Nanobody variants against a GGDEF domain-containing protein from Actinomycetota

Target sequence: MNSSNFSHDGIHDTFTNLAAPNYFYEELNRLIARYERSRTQFRILNIAFIDIKSGHKSEILEMAALLRSVLRGEDLAARLGEYEFGLLINGSEYESLAQRIEENWFNSVGAKVRLSFKYGEPEDGKSALLLLNKMDE

Starting nanobody, numbered sequentially along the chain: QVQLQESGGGLVQSGGSLRLSCAASRNISDLFSVGWYRQAPGNQRELVASIVSAGITKYVDSVKGRFTISRDIAENTVYLQMNSLNPEDTAVYYCKGLKLTGKGDYDYWGKGTQVTVSS

Backbone model:
């Protein structure tokens, strides 16, 4: 995980107003604990821009707007790095959301900025760090 | 519900210019994107230009360099400036708004405005 664009307040990223990494990790820990107690399902979705070296401020803001629009109130979107976004999705279904994100992104931004998707789900005895590392392989 | 109303169409000579307007009944900032589509007789409706909430624009190749999409958030209006018009640009032009929600995606269409380019 990369936190190079941390906001001063530590709760929200100041550029996008998405959740900051510390808030994301606190929420992920809460969801893991709830899963351990009650098997309440959640999913982790990581989205990154592919083959980007620098710039693309407008595309970063557009991704934030897209995520803010498609997520439900109980879900969380965070900016985890300069070109990296994390989602915590309540429930066990994430494929239709990922498809909506990719299709709307392609229709708005096109091929200029392509997306990488990585997925995770809770596992018994696995910490947030282990789950996130498994998504990266 | 969002209502969209197009204006600014009409008859123009080849090489001329027109500016289309798309006025929204609600804040256009509630829309993820606003786009212009056109449909000539016998053809399918095609995207012409779009602008998304962060200001990124997209154009079909045939209009690049001639058409410019822009928005005025204070006026709740999206514009399409059309320069160097040719008879192949003749069509009904439609404004489309896209609203994304946690429940789904919703399209809103205007009724269209006729653009006719004479030789």
């Amino acid at each position: 995980m990369n936190s190079s664009n941390f906001s001063h307040d530590g709760i929200h990223d100041t550029f996008t107003n998405l959740a900051a990494p510390n808030y994301f990790y606190e929420e992920l820990n809460r969801l893991i604990a709830r899963y351990e107690r009650s098997r309440t399902q959640f999913r982790i979705l990581n989205i990154a821009f592919i083959d980007i070296k620098s710039g693309h401020k407008s595309e970063i803001l557009e991704m934030a707007a897209l995520l803010r629009s498609v997520l439900r109130g109980e879900d969380l979107a965070a900016r985890l790095g300069e070109y990296e976004f994390g989602l915590l999705i309540n429930g066990s279904e994430y494929e239709s959301l990922a498809q909506r994100i990719e299709e709307n992104w392609f229709n708005s931004v096109g091929a200029k900025v392509r997306l990488s998707f990585k997925y995770g789900e809770p596992e018994d005895g696995k910490s947030a760090l282990l789950l996130l590392n498994k998504m990266d392989e | 519900q969002v209502q969209l109303q197009e204006s600014g169409g009409g008859l123009v000579q080849s090489g001329g210019s027109l500016r289309l307007s798309c006025a929204a009944s609600r804040n256009i900032s509630d829309l993820f994107s606003v786009g212009w589509y056109r449909q000539a007789p016998g053809n399918q409706r095609e995207l012409v230009a779009s602008i998304v909430s962060a200001g990124i624009t997209k154009y079909v190749d045939s209009v690049k360099g001639r058409f410019t999409i822009s928005r005025d958030i204070a006026e709740n209006t999206v514009y399409l400036q059309m320069n160097s018009l040719n008879p192949e640009d003749t069509a009904v032009y439609y404004c489309k708004g896209l609203k994304l929600t946690g429940k789904g995606d919703y399209d809103y269409w205007g009724k269209g405005t006729q653009v006719t380019v004479s030789s």

All structures and outcomes here are computed predictions of the interface, and none is a laboratory measurement.

1. F32D puts a carboxylate in CDR1 of the starting nanobody, which is the first parent. The binder's Phe32 rests against target Glu62, Leu66 and Ser108. The mutation is predicted to impair binding severely, and it is not kept. No reliable bound arrangement emerges for the variant, so there are no new contacts to read. Aspartate probably fails on two counts: it cannot cover the nonpolar side chain of Leu66, and it brings a negative charge close to Glu62.

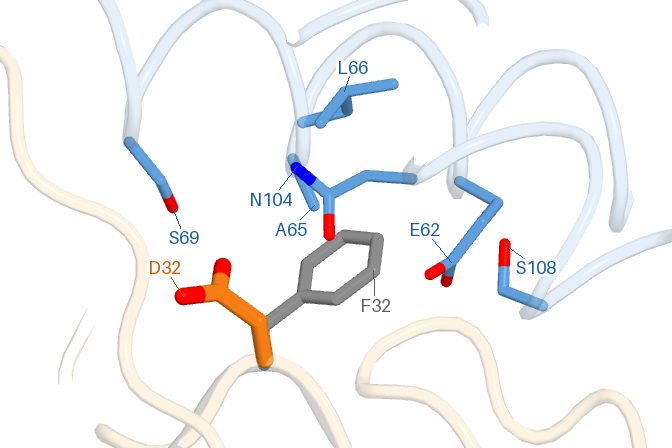
F32D near target Glu62, Leu66 and Ser108, with the variant superimposed on the parent's pose; the old side chain is gray, the new one orange and the target's residues blue. These views use one predicted model apiece and draw its polar contacts as dashes; only those that persist from model to model count as bonds in the text.

2. F32D+K58L pairs the same aspartate with a leucine in CDR2. In the parent, the binder's Lys58 forms a hydrogen bond to the backbone of target Asn107, while Phe32 covers target Leu66 and its neighbors. Predicted affinity is far lower, and the parent stays. Again the nanobody cannot be placed with any certainty. A leucine side chain cannot donate a hydrogen bond, but F32D is so damaging by itself that this variant says little about position 58.

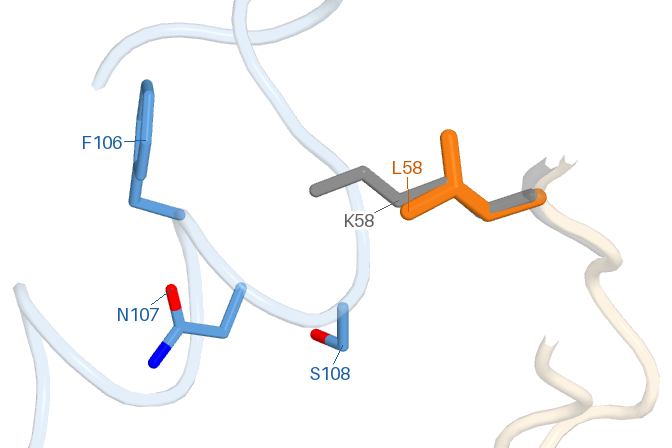
K58L near target Phe106, Asn107 and Ser108, with the variant superimposed on the parent's pose.

3. G102P changes a CDR3 glycine that only grazes target Ser69, Val70, Leu71, Arg72 and Arg100. This variant is predicted to improve binding and becomes the parent. The binder's Pro102 settles against Val70, Leu71 and Arg72, where a target helix runs into a loop. The ring supplies nonpolar surface that glycine lacks. It also restricts the backbone, which may reduce the cost of ordering CDR3 on the target.

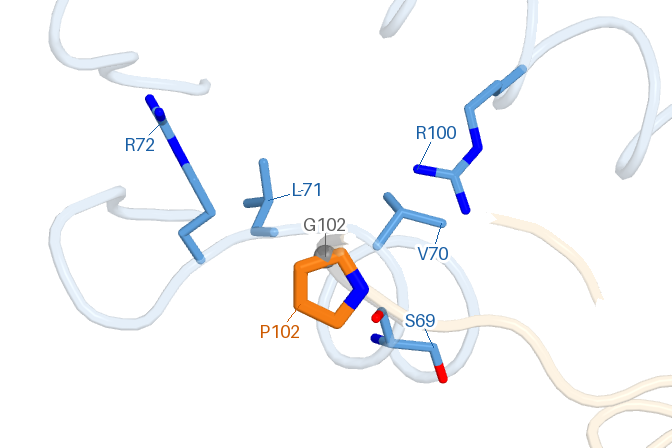
G102P beside target Val70, Leu71 and Arg72.

4. L100A trims the binder's Leu100, a CDR3 residue that lies against target Ser69, Val70 and Asn104, down to a methyl group. The change is predicted to diminish binding sharply, so leucine stays. The modelled complex is too uncertain to show what alanine touches. Leucine spans residues from two helical stretches of the target, and alanine is probably too short to fill the space between them.

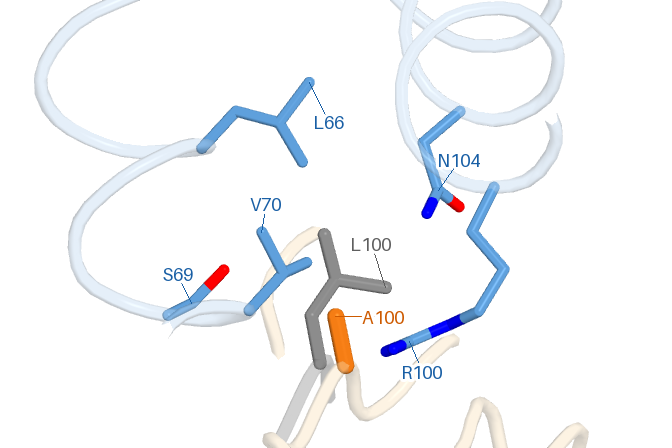
L100A among target Ser69, Val70 and Asn104.

5. T101R lengthens the next CDR3 side chain and gives it a positive charge. The binder's Thr101 uses its backbone to form a hydrogen bond with target Arg100. With arginine, predicted affinity is much lower, and the mutation is dropped. No dependable binding geometry is found. Although the original bond comes from the main chain, the side chain evidently matters, perhaps because a bulky cation is unwelcome beside the target's own arginine.

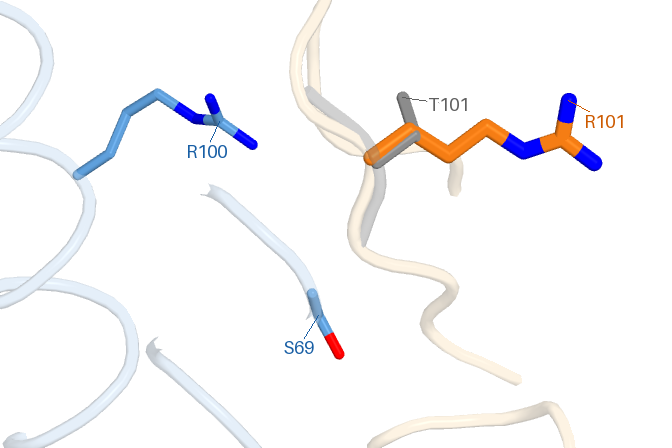
T101R near target Ser69 and Arg100.

6. T101G removes the side chain altogether from the binder's Thr101, the backbone partner of target Arg100. This is also predicted to impair binding heavily, and threonine is retained. The variant has no well-defined position on the target. Charge repulsion cannot be the cause here. More likely, glycine loosens a stretch of loop that needs to hold its shape to present the backbone to Arg100.

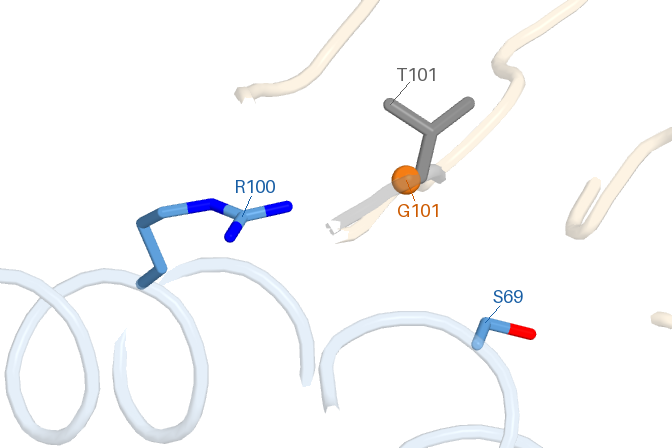
T101G near target Ser69 and Arg100.

7. F32V places a small hydrophobic residue where the binder's Phe32 meets target Glu62, Leu66 and Ser108. Predicted affinity is far lower than the parent's, and the variant is discarded. As with aspartate, no trustworthy complex results. Since valine is uncharged and still fails, being nonpolar is not enough. The site appears to need the reach and broad face of the ring, which both replacements lack.

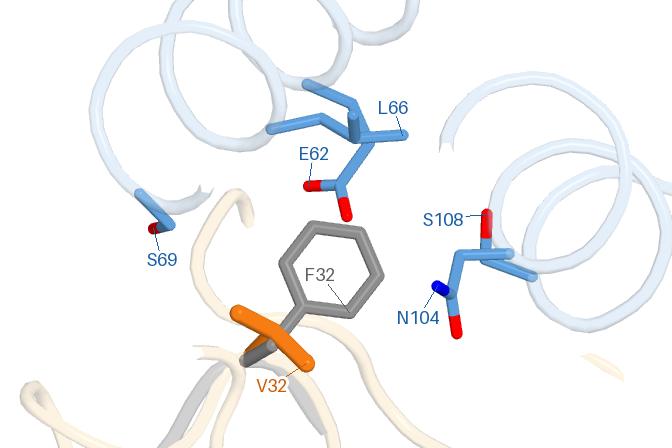
F32V near target Glu62, Leu66 and Ser108, with the variant superimposed on the parent's pose.

8. I56H+T101E alters two loops. The binder's Ile56, in CDR2, lies along target Ser58, Glu59 and Glu62, and its Thr101 makes the backbone bond to target Arg100. Together the mutations are predicted to diminish binding, and neither is kept. His56 touches target Ser58 and Val109 but leaves the glutamates, while Glu101 preserves the bond to Arg100. Elsewhere in the binder, Phe32 loses target Ser108 and Ser53 loses its hydrogen bond to Glu62. The losses cluster nearer the histidine, though the two effects cannot be separated. Glutamate at 101 is at least compatible with a defined complex, unlike arginine or glycine.

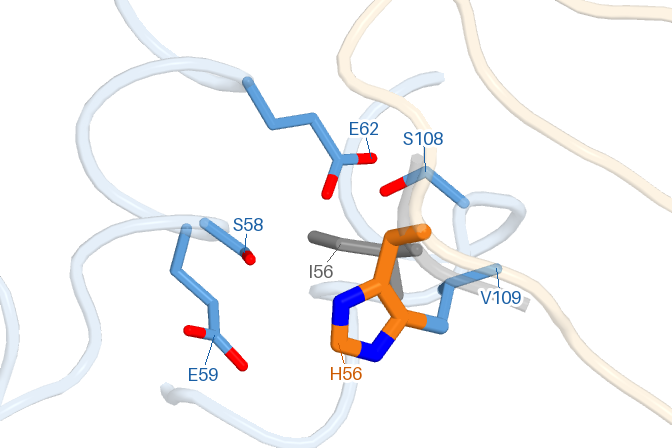
I56H among target Ser58, Glu59, Glu62 and Val109.

9. A54N adds an amide to CDR2. The binder's Ala54 sits against target Leu61 and Glu62 and forms a backbone hydrogen bond to Glu62. Predicted affinity is essentially unchanged, and the parent is retained. Asn54 bonds to the backbone of Leu61 instead, and the surrounding contacts rearrange. The binder's Phe32 trades target Glu62 and Ser108 for Ala65 and Val109, its Val52 leaves Glu62, and its Lys58 gains a salt bridge to that glutamate. Gains and losses seem to cancel, so this position can accept some side chains larger than alanine.

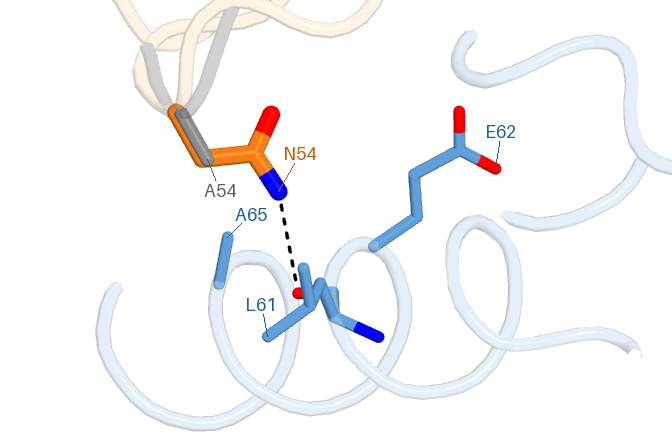
A54N beside target Leu61, Glu62 and Ala65, with the parent superimposed on the variant's pose.

10. I56M exchanges the binder's branched Ile56, which contacts target Ser58, Glu59 and Glu62, for a longer, flexible side chain. Predicted affinity is higher, and this variant becomes the parent. Met56 keeps those partners, reaches target Val109 and bonds to Glu62 through its backbone. The binder's Gly55 gains a similar bond, and its Ser53 now engages Glu62 through the backbone in place of the side chain. Phe32 of the binder shifts from target Glu62 to Ala65. Removing the branch next to the main chain plausibly lets CDR2 close around the carboxylate, with backbone NH groups pointing toward its charge.

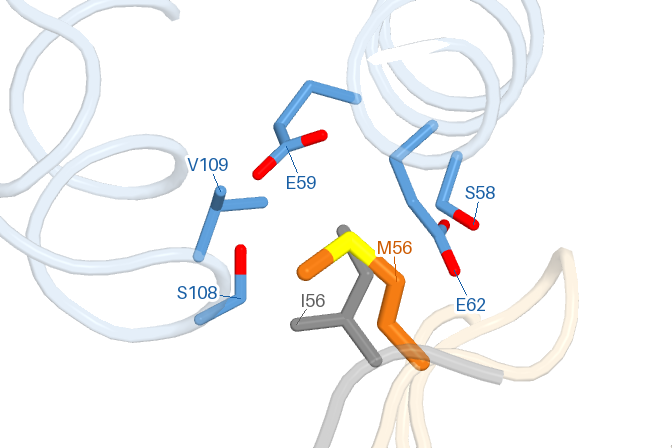
I56M among target Ser58, Glu59, Glu62 and Val109.

11. A54T introduces a hydroxyl and a branch at the beta carbon, where the binder's Ala54 touches target Leu61 and Glu62 and bonds to the latter through its backbone. The variant is predicted to impair binding and is set aside. Thr54 keeps only the Leu61 contact. The binder's Ser53 also loses its backbone bond to Glu62, and its Phe32 and Val52 both leave target Ser108. A branch so close to the main chain may distort the turn that holds the glutamate.

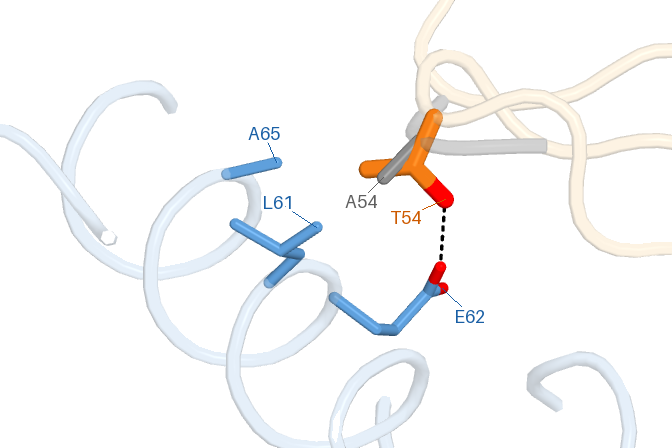
A54T beside target Leu61, Glu62 and Ala65.

12. A54V puts a similarly shaped but wholly nonpolar group in place of the binder's Ala54, against target Leu61 and Glu62. It is predicted to diminish binding greatly, and alanine stays. Val54 still touches both residues, but the backbone bonds to Glu62 from binder positions 53 through 56 disappear. Asparagine, which branches farther out, was tolerated in an earlier parent, so beta branching is a likelier problem than size alone. Valine may fare worse than threonine because it offers nothing polar near the carboxylate.

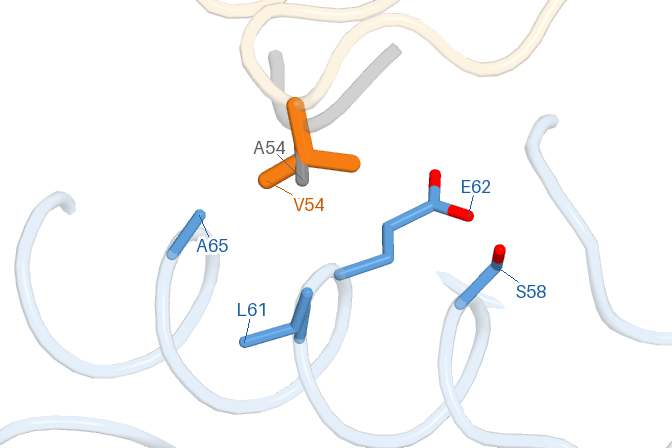
A54V near target Ser58, Leu61, Glu62 and Ala65.

13. S33V+K58R changes the binder's Ser33, a CDR1 residue with no consistent target partner, and its Lys58, which bonds to the backbone of target Asn107. The pair is predicted to boost binding, and both mutations pass into the new parent. Val33 contacts target Ser108, and Arg58 maintains the bond to Asn107. Valine may extend the packing beside the binder's Phe32, and arginine may reach the backbone carbonyl more comfortably. Neither is tested alone, so the gain belongs to the pair.

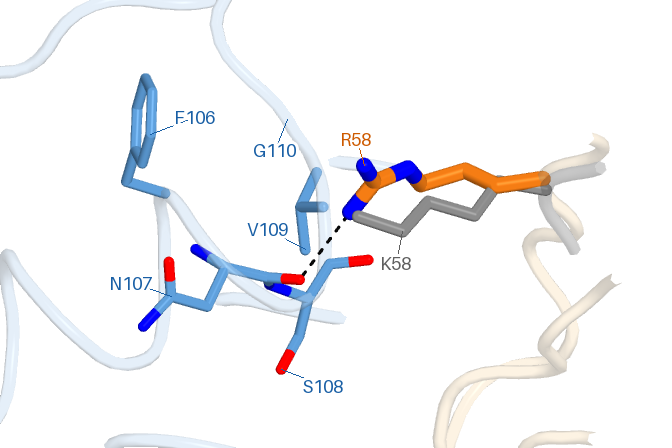
K58R beside target Phe106, Asn107 and Ser108.

14. V52T+A54T places two hydroxyls in CDR2. The binder's Val52 touches target Glu62 and Ser108, and its Ala54 touches target Leu61 and makes a backbone bond to Glu62. Predicted affinity is lower, so the parent stands. Both threonines form side-chain hydrogen bonds to Glu62, and the binder's Phe32 regains contact with it. However, Thr52 leaves Ser108, and the backbone bonds from binder residues 53 through 56 are lost. The hydroxyls appear to be a poor exchange for the main-chain grip.

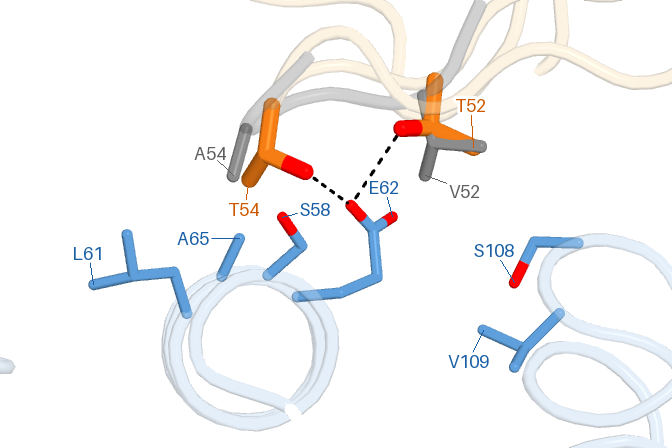
V52T+A54T near target Leu61, Glu62 and Ser108.

15. V34T+A54T combines a mutation of the binder's Val34, which makes no regular contact with the target, with threonine in place of Ala54 beside target Leu61 and Glu62. The combination is predicted to impair binding markedly and is not carried forward. The nanobody sits differently on the target. Thr54 bonds to Glu62 through both backbone and side chain, but the binder's Ser53 and Gly55 lose their backbone bonds to it, and its Met56 leaves target Glu59. Thr34 remains out of contact. It might disturb the support beneath the loops, but the contacts do not establish its share of the loss.

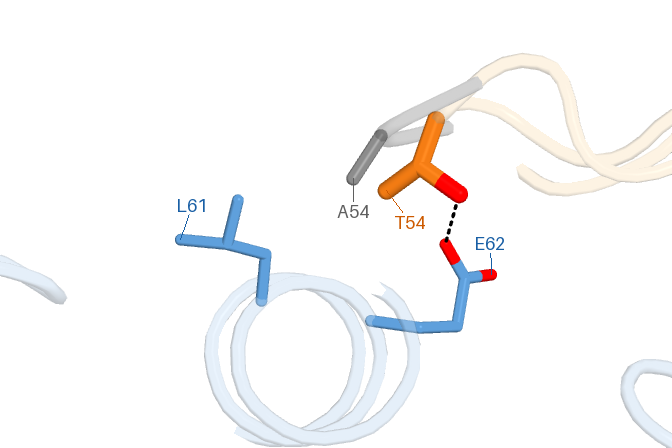
A54T beside target Leu61 and Glu62.

16. A54T+K103D again replaces the binder's Ala54 at target Leu61 and Glu62, and also reverses the charge of its Lys103, a CDR3 residue without a stable target contact. Here predicted affinity is far lower, and both mutations are dropped. Thr54 touches Leu61 and Glu62, but binder residues 53 through 55 lose their backbone bonds to the glutamate, and the binder's Phe32 moves from target Ala65 to Glu62. Asp103 finds no partner either. The loss exceeds that of A54T alone in the previous parent, which hints at a cost for the charge reversal that the contacts do not explain.

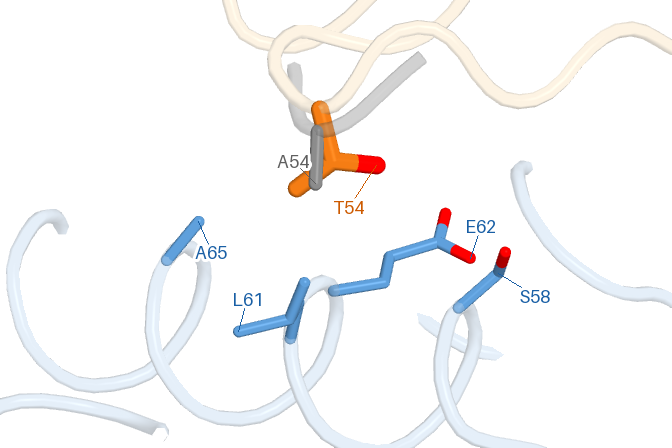
A54T near target Ser58, Leu61, Glu62 and Ala65.

17. V52T, now alone, swaps a methyl for a hydroxyl on the binder's Val52, which contacts target Glu62 and Ser108. It is predicted to diminish binding, and valine is kept. Thr52 retains both contacts and adds a hydrogen bond to Glu62. The binder's Ser53 gains a side-chain bond to the same glutamate, and its Phe32 touches it again. Yet the binder's Gly55 and Met56 lose their backbone bonds, and Met56 no longer lies against Glu62. The shape of the side chain hardly changes, so the hydroxyl probably competes for the carboxylate and draws it away from the turn.

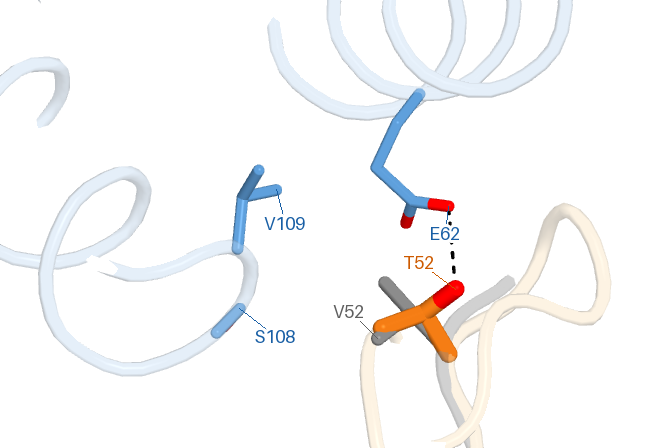
V52T near target Glu62, Ser108 and Val109.

The best design overall is variant 13, which carries S33V+I56M+K58R+G102P. Its predicted affinity is far higher than that of the starting nanobody, and its interface is modelled with confidence.

Final sequence: QVQLQESGGGLVQSGGSLRLSCAASRNISDLFVVGWYRQAPGNQRELVASIVSAGMTRYVDSVKGRFTISRDIAENTVYLQMNSLNPEDTAVYYCKGLKLTPKGDYDYWGKGTQVTVSS

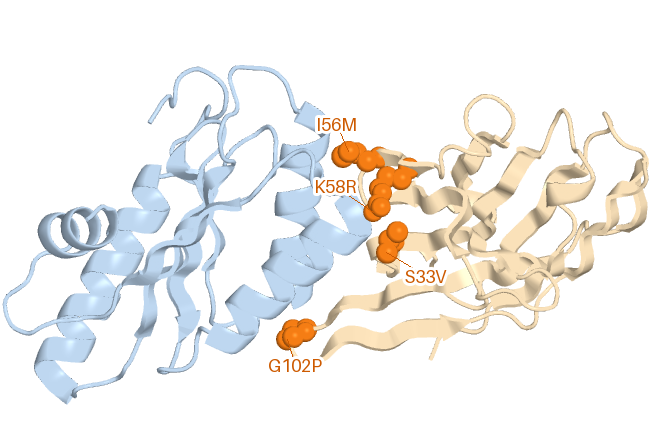
The final complex, with the target in pale blue, the binder in pale orange and the side chains that differ from the start as orange spheres.

The predictions favor a binder that holds target Glu62 with the backbone of CDR2 residues 53 through 56. That arrangement goes with a nonpolar valine at binder position 52, a small alanine at 54 and a flexible methionine at 56 that reaches target Val109. Beside it, binder position 32 needs a large ring over target Ala65, Leu66 and Ser108. Valine at 33 and arginine at 58 are favored as a pair, meeting target Ser108 and the backbone of Asn107.

In CDR3, the predictions favor a full-sized leucine at 100 against target Ser69, Val70 and Asn104, threonine at 101 with its backbone bonded to target Arg100, and proline at 102 against target Val70, Leu71 and Arg72. The binder's Asp105 forms a salt bridge with target Arg100 and a hydrogen bond with Asn104, although no variant tests it.

They disfavor shrinking the binder's Phe32 or Leu100, placing arginine or glycine at 101, and beta branching at 54. V34T and K103D are suspect, but appear only alongside A54T. Added hydroxyls aimed at target Glu62 also deserve caution, because in these variants the new hydrogen bonds come at the expense of backbone bonds, and predicted affinity is lower.